# Designing a minibinder against quinol monooxygenase YgiN

A glutamate on a loop, met by charged and polar side chains from the binder, is the most distinctive residue of this site on quinol monooxygenase YgiN from the Terrabacteria group. All structures and binding outcomes described here come from computation, and none has been measured in an experiment.

Target sequence: MLIIAGSLRVAPEDRDGYVASLDNLIRTTRAKPGCLDFVIAADPVDPGRVNLLERWESEELLAAHQATADVPEPVTEILTDTVRKYSIASVGPVF

Starting minibinder, 86 residues: MLEAAIRAAKEALKLGKEFEAKEGARGIYMDIFRAHMLGMKAQRILEEAEEMRRKGIGDEEKIRSYLENALKLITILKRQLRKLAQ

Folding the sequences together gives this model.
């Protein structure tokens, strides 16, 4: 299991338009084999922040997605990001 | 048409690697991911077309799809590389 997570920063005035431009990517990715979660969403308190979370069953299914994804040309410049990939050793209840 | 699809996929892959290297220097995940994904699409087309050539298979619909998709990738990648050169 893999997690890709972090945040992106865009100009606050462009943030909602940027997030809206990803609707097709989000819908098509969630339907793909091995996609457990796929979230790209405006942050509720920071107007320039976009939060990103992906969860994949395996490297093979992530690679198949990467070969078939349709990532649009960004409608605005992405200024920074903190996104990383994490290989998950174990999954369990929080407590 | 198969040889044309293979040549186009090789060109797309070369451009994709170039684009990914330039986006990698900028360090933005979504931009790098898009560049990587375009290169992966080109590599998949190449691998499937070379497999088809090796087996001597002639699926006209698939071959046309390989060529069309490789040419679309070339167009996108050339535009993106020109944009980065400005």
């Amino acid at each position: 299991m893999l997690i890709i997570a972090g945040s992106l920063r865009v100009a606050p005035e462009d943030r909602d338009g940027y997030v809206a431009s990803l609707d097709n990517l989000i819908r098509t990715t969630r339907a793909k084999p091995g996609c457990l979660d796929f979230v790209i969403a405006a942050d509720p308190v920071d107007p320039g922040r976009v939060n990103l979370l992906e969860r994949w069953e395996s490297e093979e299914l992530l690679a198949a997605h990467q070969a078939t994804a349709d990532v649009p040309e960004p409608v605005t410049e992405i200024l920074t990001d903190t996104v990383r990939k994490y290989s998950i050793a174990s999954v369990g209840p929080v407590f | 048409m198969l040889e044309a699809a293979i040549r186009a996929a090789k060109e797309a892959l070369k451009l994709g690697k170039e684009f990914e290297a330039k986006e990698g220097a900028r360090g933005i995940y979504m931009d790098i991911f898009r560049a990587h994904m375009l290169g992966m699409k080109a590599q998949r087309i190449l691998e499937e077309a070379e497999e088809m050539r090796r087996k001597g298979i002639g699926d006209e619909e698939k071959i046309r799809s390989y060529l069309e998709n490789a040419l679309k990738l070339i167009t996108i990648l050339k535009r993106q590389l020109r944009k980065l050169a400005q």

That glutamate is the target's Glu73, and it faces the binder's third helix. The binder's second helix lies along the target from Gln66 to Glu73. The start of that helix and the loop before it meet a largely hydrophobic patch, which includes the target's Ile4, Leu52, Ile78 and Val83. Each trial mutates the best binder so far, called the current lead, and is compared with it.

## Trial 1: Met37→Val and Arg79→Met

What happens when Met37 becomes valine and Arg79 becomes methionine? The pair gives a predicted loss. Met37, on the second helix, rests against the target's Ala69 and Val71, while Arg79, on the third, forms a salt bridge with target Glu73. The variant has no reliable bound structure. Valine's shorter reach or the missing charge could each be responsible.

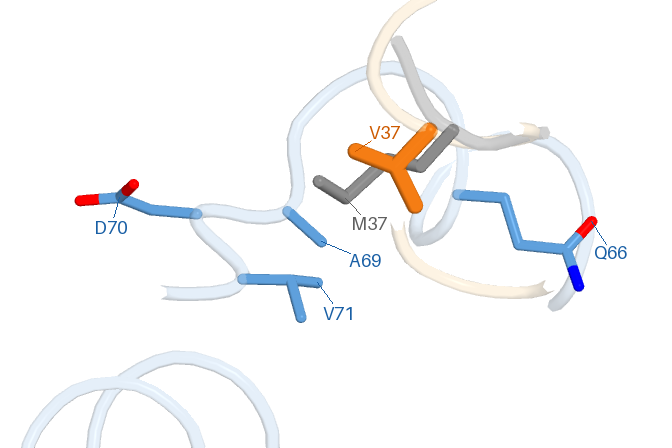
Met37→Val, with the old side chain in gray, the new one in orange, and the target's Gln66, Ala69, Asp70 and Val71 in blue. Throughout, dashed lines are the polar contacts of just the one model drawn; the text counts only contacts that most of the models share.

## Trial 2: Phe33→Lys and Arg44→Ser

How does the second helix respond to lysine at 33 and serine at 44? A loss is predicted, and the binder's placement becomes uncertain. Phe33 lies against the target's Gln66 and Val71, whereas Arg44 only grazes its Ala67 and Thr68. Putting a charge where a nonpolar ring sits is the likelier cost, though the pairing leaves that unproven.

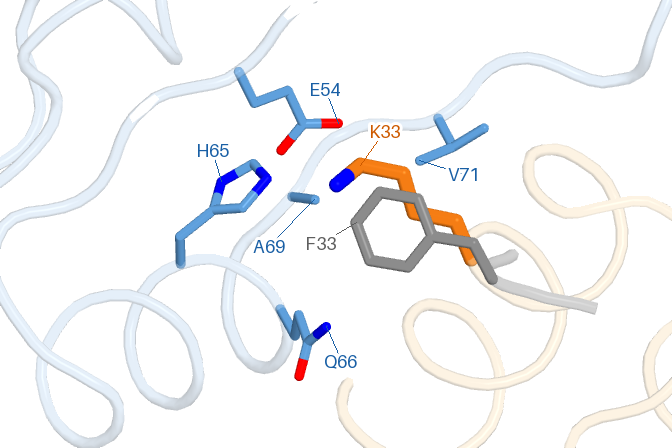
Phe33→Lys among the target's Glu54, His65, Gln66, Ala69 and Val71.

## Trial 3: Arg26→Asp and Gln80→His

What do aspartate at 26 and histidine at 80 do together? They bring a large predicted loss. Gln80 hydrogen-bonds to the target's Glu73, while Arg26, on the first helix, has no lasting contact with the target. No dependable complex emerges for the variant. Histidine may miss the hydrogen bond, but the charge reversal at 26 could matter as much.

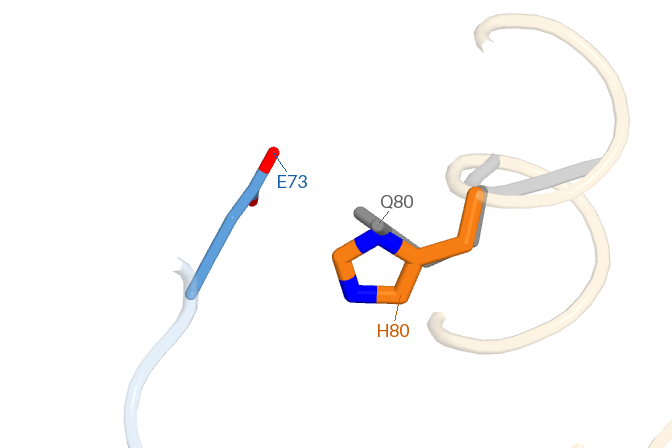
Gln80→His beside the target's Glu73, with the variant overlaid on the current lead's pose.

## Trial 4: Tyr29→Asn

Can asparagine take the place of Tyr29? The prediction is a large loss. Early in the second helix, Tyr29 nestles against the target's Ile4, Leu52 and Val83, hydrogen-bonds to target Glu54, and makes a backbone hydrogen bond with target Asp81. The variant cannot be placed with confidence. Asparagine is probably too short and polar to cover the hydrophobic patch and reach the glutamate.

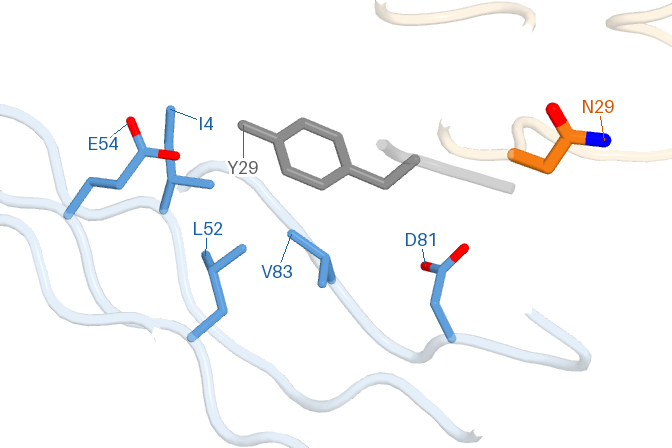
Tyr29→Asn superimposed on the current lead's pose, with the target's Ile4, Leu52, Glu54, Asp81 and Val83.

## Trial 5: Arg34→Lys and Lys41→Val

What follows from lysine at 34 and valine at 41? A large predicted loss follows, with no settled binding mode. On the second helix, Arg34 leans on the target's Val71 and Glu73 and hydrogen-bonds to the Val71 backbone. Lys41 meets the target's Ala67 and Thr68 and bonds to its Ala69 backbone. Lysine lacks arginine's broad guanidinium group and valine's side chain cannot donate a hydrogen bond, so both links may suffer.

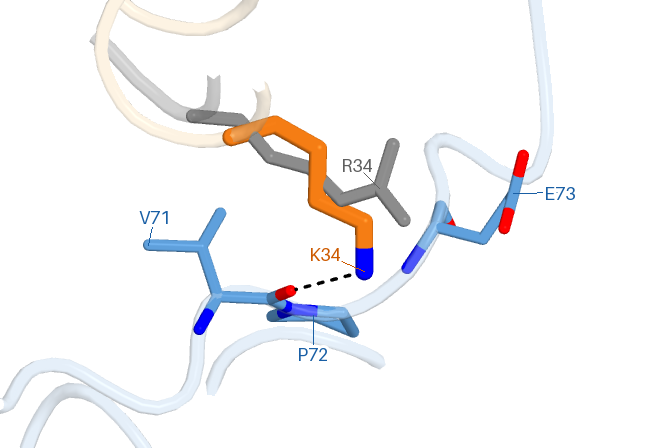
Arg34→Lys next to the target's Val71, Pro72 and Glu73.

## Trial 6: Gly27→Lys

Does lysine suit position 27 in the binder's loop? This mutation produces a large predicted loss. Gly27 only brushes the target's Asp81, and the variant's position is unresolved, so contacts explain little. Glycine allows backbone angles that other residues resist, and the loop may need them to present the residues that follow.

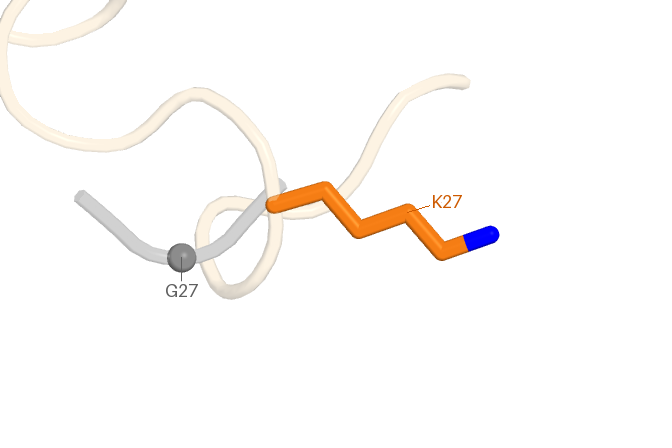
Gly27→Lys laid over the current lead's pose, with no target residue near enough to draw.

## Trial 7: Arg44→Trp

What does tryptophan do in place of Arg44? Predicted binding is essentially unchanged, and the mutation is not kept. Arginine skims the target's Ala67 and Thr68, and tryptophan finds no regular partner. The position seems to lie at the rim of the interface, where extra bulk adds nothing.

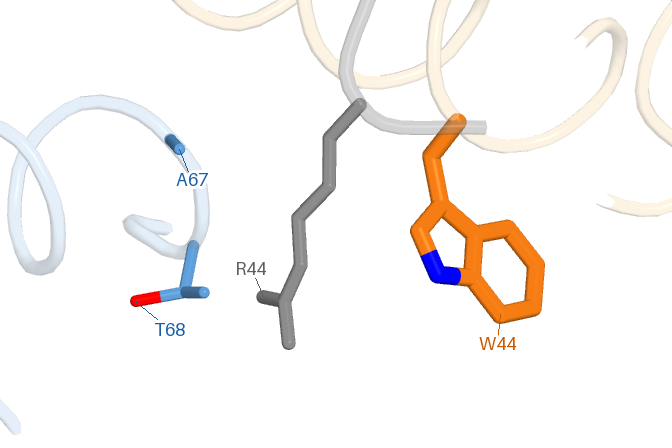
Arg44→Trp near the target's Ala67 and Thr68.

## Trial 8: Asp31→Val

How does valine fare in place of Asp31? It gives a predicted loss. Asp31 makes only glancing contact with the target's Pro74 and Ile78, and no trustworthy complex shows what valine does there. The cause may lie within the binder, since aspartate often stabilizes the first turn of a helix and valine is a poor helix former.

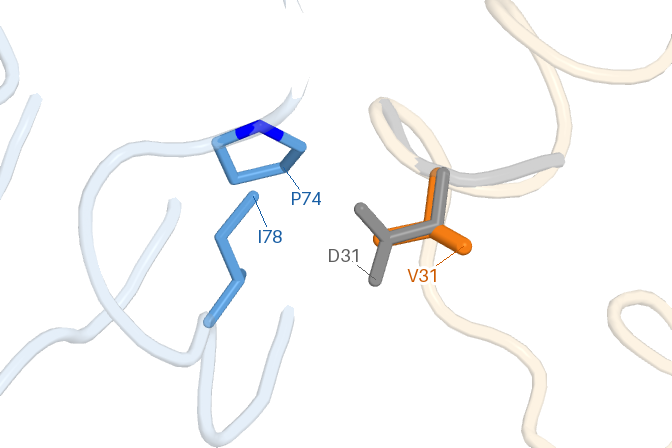
Asp31→Val with the target's Pro74 and Ile78.

## Trial 9: Asp31→Leu and Arg34→Ala

What if Asp31 becomes leucine while Arg34 becomes alanine? The result is a large predicted loss, and the bound arrangement is unclear. Alanine can reproduce neither Arg34's hydrogen bond to target Val71 nor its reach to target Glu73. That is a plausible cause, although removing Asp31 may contribute too.

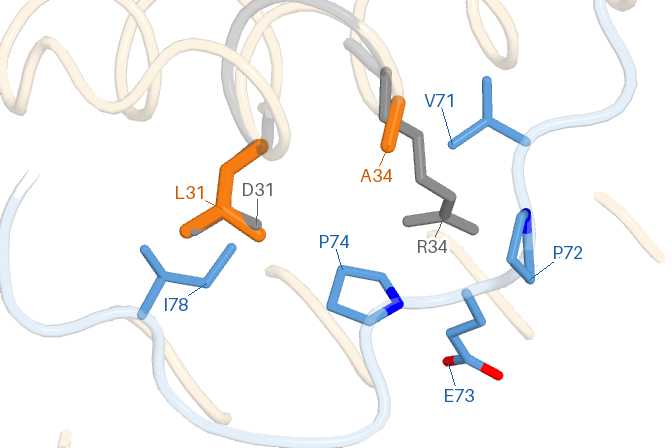
Arg34→Ala and Asp31→Leu alongside the target's Val71, Pro72, Glu73, Pro74 and Ile78.

## Trial 10: Tyr29→Arg

Is arginine a match for Tyr29? A large loss is predicted, with no convincing fit to the target. Arginine could in principle pair with target Glu54, but it would bring a charge up against target Ile4, Leu52 and Val83. Taken with the asparagine result, this suggests that hydrogen bonding cannot replace the ring's packing.

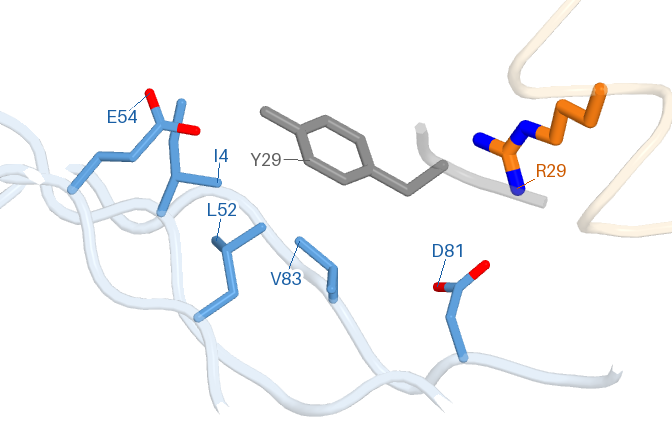
Tyr29→Arg overlaid on the current lead's pose, among the target's Ile4, Leu52, Glu54, Asp81 and Val83.

## Trial 11: Arg34→Ile

How does isoleucine serve at position 34? By itself it causes a large predicted loss. Its contacts cannot be read reliably, but a short, branched hydrocarbon offers no hydrogen bond to the target's Val71 backbone and no positive charge near its Glu73. Arginine's length and polar tip may both matter.

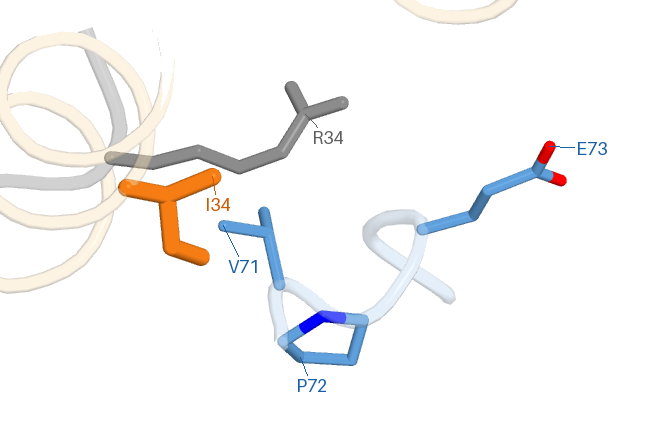
Arg34→Ile facing the target's Val71, Pro72 and Glu73.

## Trial 12: Ile28→Gly

What is the effect of glycine at loop position 28? The predicted loss is large, so the starting design remains the current lead. Ile28 sits against the target's Ile78 and Thr80, and the variant has no well-defined placement. Glycine likely gives up that packing and, next to the binder's Gly27, may leave the loop too flexible.

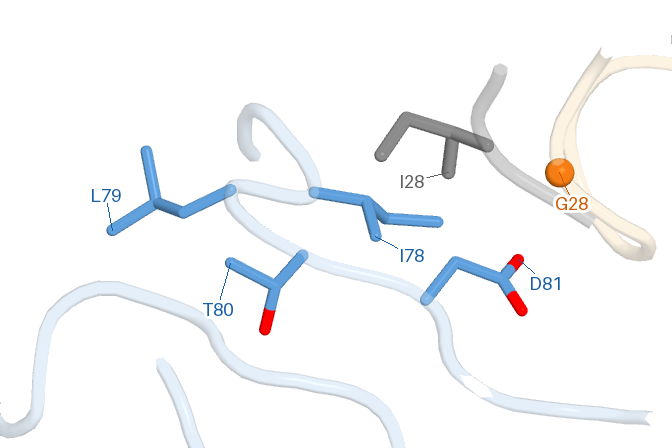
Ile28→Gly beside the target's Ile78, Leu79, Thr80 and Asp81.

## Trial 13: Glu23→Gln and Ile28→Leu

What comes of glutamine at 23 with leucine at 28? Together they give a large predicted gain, and both enter the current lead. Leu28 meets the target's Ile78 and Thr80, just as isoleucine does, and position 23, on the first helix, has no persistent target contact in either form. The contacts therefore leave the gain unexplained. Leucine's branching may fit better, or removing a negative charge may help against an acidic target, but neither mutation can be credited alone.

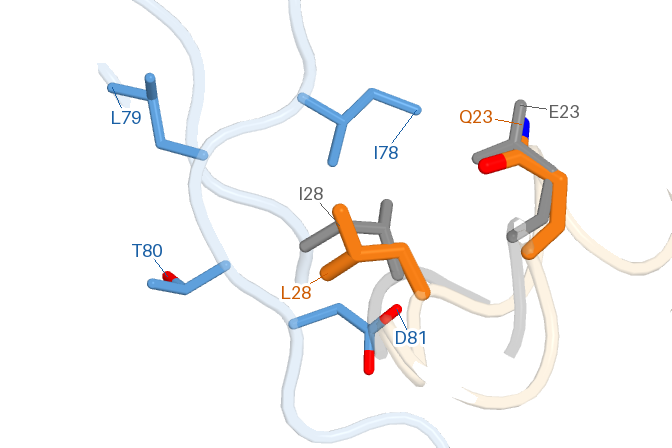
Ile28→Leu and Glu23→Gln, with the target's Ile78, Leu79, Thr80 and Asp81.

## Trial 14: Phe33→Leu

How does leucine compare with Phe33? It yields a predicted gain and is carried forward. In the design from trial 13, Phe33 touches the target's His65, Gln66, Ala69 and Val71, and leucine keeps all but His65. Nearby, the binder's Met30 picks up target Leu22, and its Met37 trades target Val71 for Thr68. A smaller side chain that is still nonpolar may let the helix settle more comfortably.

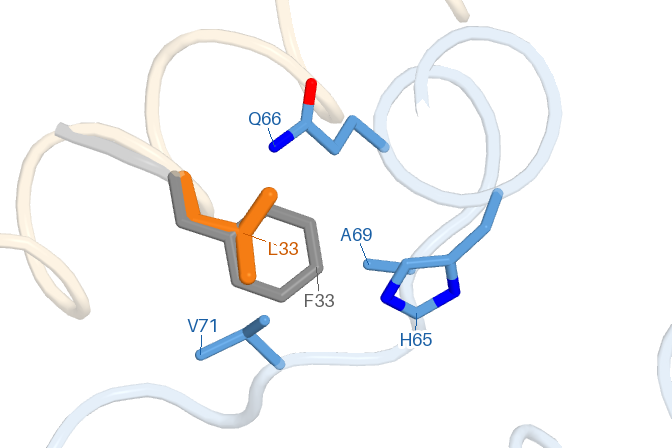
Phe33→Leu against the target's His65, Gln66, Ala69 and Val71.

## Trial 15: Leu28→Gly and Arg34→Phe

Where do glycine at 28 and phenylalanine at 34 take the design? They lead to a large predicted loss. Leu28 covers the target's Ile78, Thr80 and Asp81, while glycine scarcely reaches Asp81. Phe34 keeps arginine's contacts with target Val71, Pro72 and Glu73 and adds Pro74. The binder's Tyr29 gains packing against target Glu54, but its His36, Met37 and Met40 lose target Gln66, Thr68 and Ala67, respectively. The helix may have shifted, and either mutation could be involved.

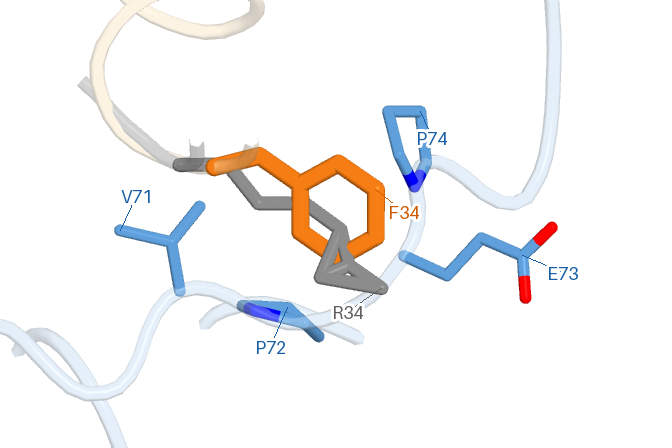
Arg34→Phe by the target's Val71, Pro72, Glu73 and Pro74.

## Trial 16: Arg34→Leu

Can leucine stand in for Arg34? The outcome is a large predicted loss. Arginine spans the target's Val71, Pro72 and Glu73, whereas leucine reaches only Val71. Elsewhere, the binder's Leu28 loses target Ile78, Met37 exchanges target Thr68 for Val71, and Ile76 gains target Glu73. The hydrogen bond that Arg44 makes to the target's Ala67 backbone in the current lead also disappears. As with isoleucine, hydrophobic bulk seems a poor substitute for arginine's reach and charge.

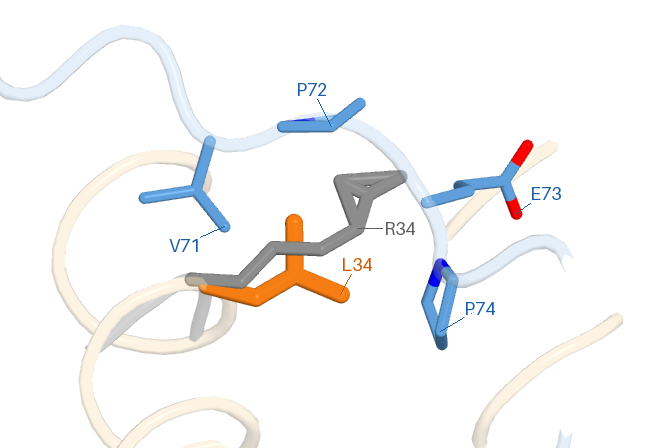
Arg34→Leu opposite the target's Val71, Pro72, Glu73 and Pro74.

## Trial 17: Met40→Ala

What happens when Met40, on the second helix, becomes alanine? The prediction stays about level, and the current lead keeps methionine. Both side chains touch the target's Ala67, which suggests that methionine's extra length contributes little here.

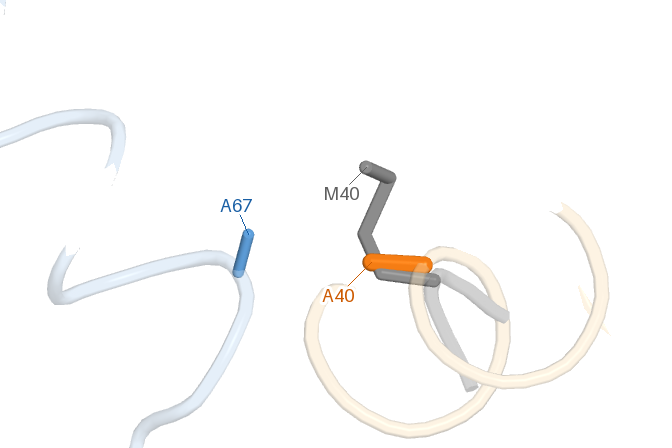
Met40→Ala next to the target's Ala67.

## Trial 18: Arg26→Glu

How does the binder fare with glutamate at 26? It shows a large predicted loss and can no longer be positioned reliably. Arg26 has no consistent target partner, so direct contacts do not account for this. Both acidic replacements tried here accompany large predicted losses, which may reflect longer-range repulsion from the acidic target or a disturbance of the binder's adjoining loop.

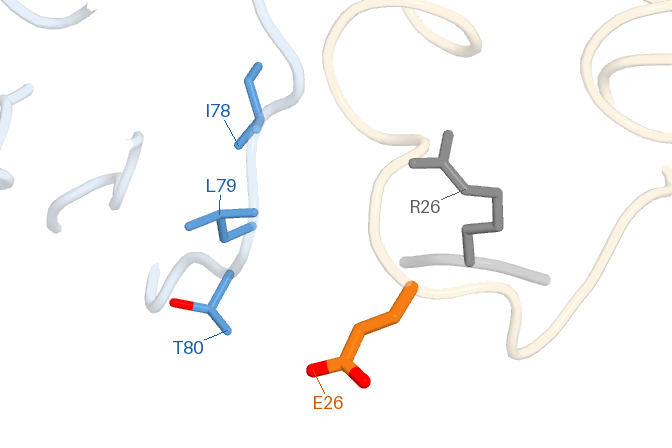
Arg26→Glu superimposed on the current lead's pose, near the target's Ile78, Leu79 and Thr80.

## The resulting design and what the target favors

The best design overall comes from trial 14. It carries Glu23→Gln, Ile28→Leu and Phe33→Leu, with a confidently modelled interface and a large predicted gain over the start.

Final sequence: MLEAAIRAAKEALKLGKEFEAKQGARGLYMDILRAHMLGMKAQRILEEAEEMRRKGIGDEEKIRSYLENALKLITILKRQLRKLAQ

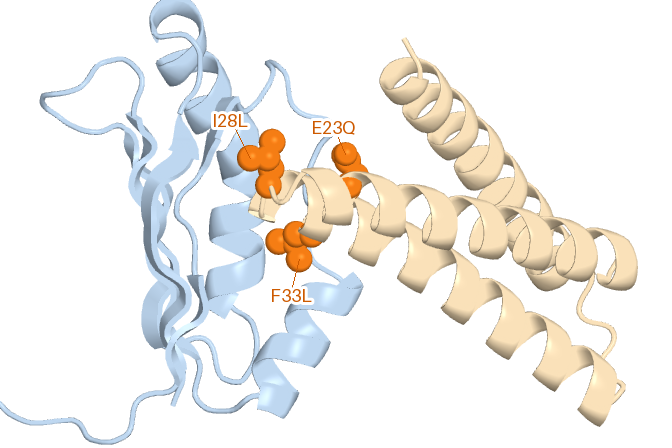
The whole final complex, with the target in pale blue, the binder in pale orange, and side chains that differ from the start as orange spheres.

The predictions favor an interface built on the binder's loop and the early part of its second helix. Position 28 wants an aliphatic side chain, leucine in the best design, against the target's Ile78 and Thr80. Position 29 wants tyrosine, whose ring covers target Ile4, Leu52 and Val83 while it bonds to target Glu54. At 33, leucine is preferred to phenylalanine. At 34, arginine lies along the target's loop from Val71 to Glu73, and every variant replacing it has a large predicted loss.

Around this core, the binder's Met30 and Met37 add nonpolar packing, and its Arg79, Gln80 and Lys83 meet target Glu73 with positive charge and hydrogen bonding. None of these is tested alone, so their individual worth is uncertain. Positions 40 and 44 each tolerate a very different side chain.

The predictions argue against glycine at 28, asparagine or arginine at 29, hydrophobic replacements at 34 and, less certainly, lysine at 33. They also favor keeping the binder's Arg26, Gly27 and Asp31, which hardly touch the target but may supply the charge and backbone shape that the interface depends on.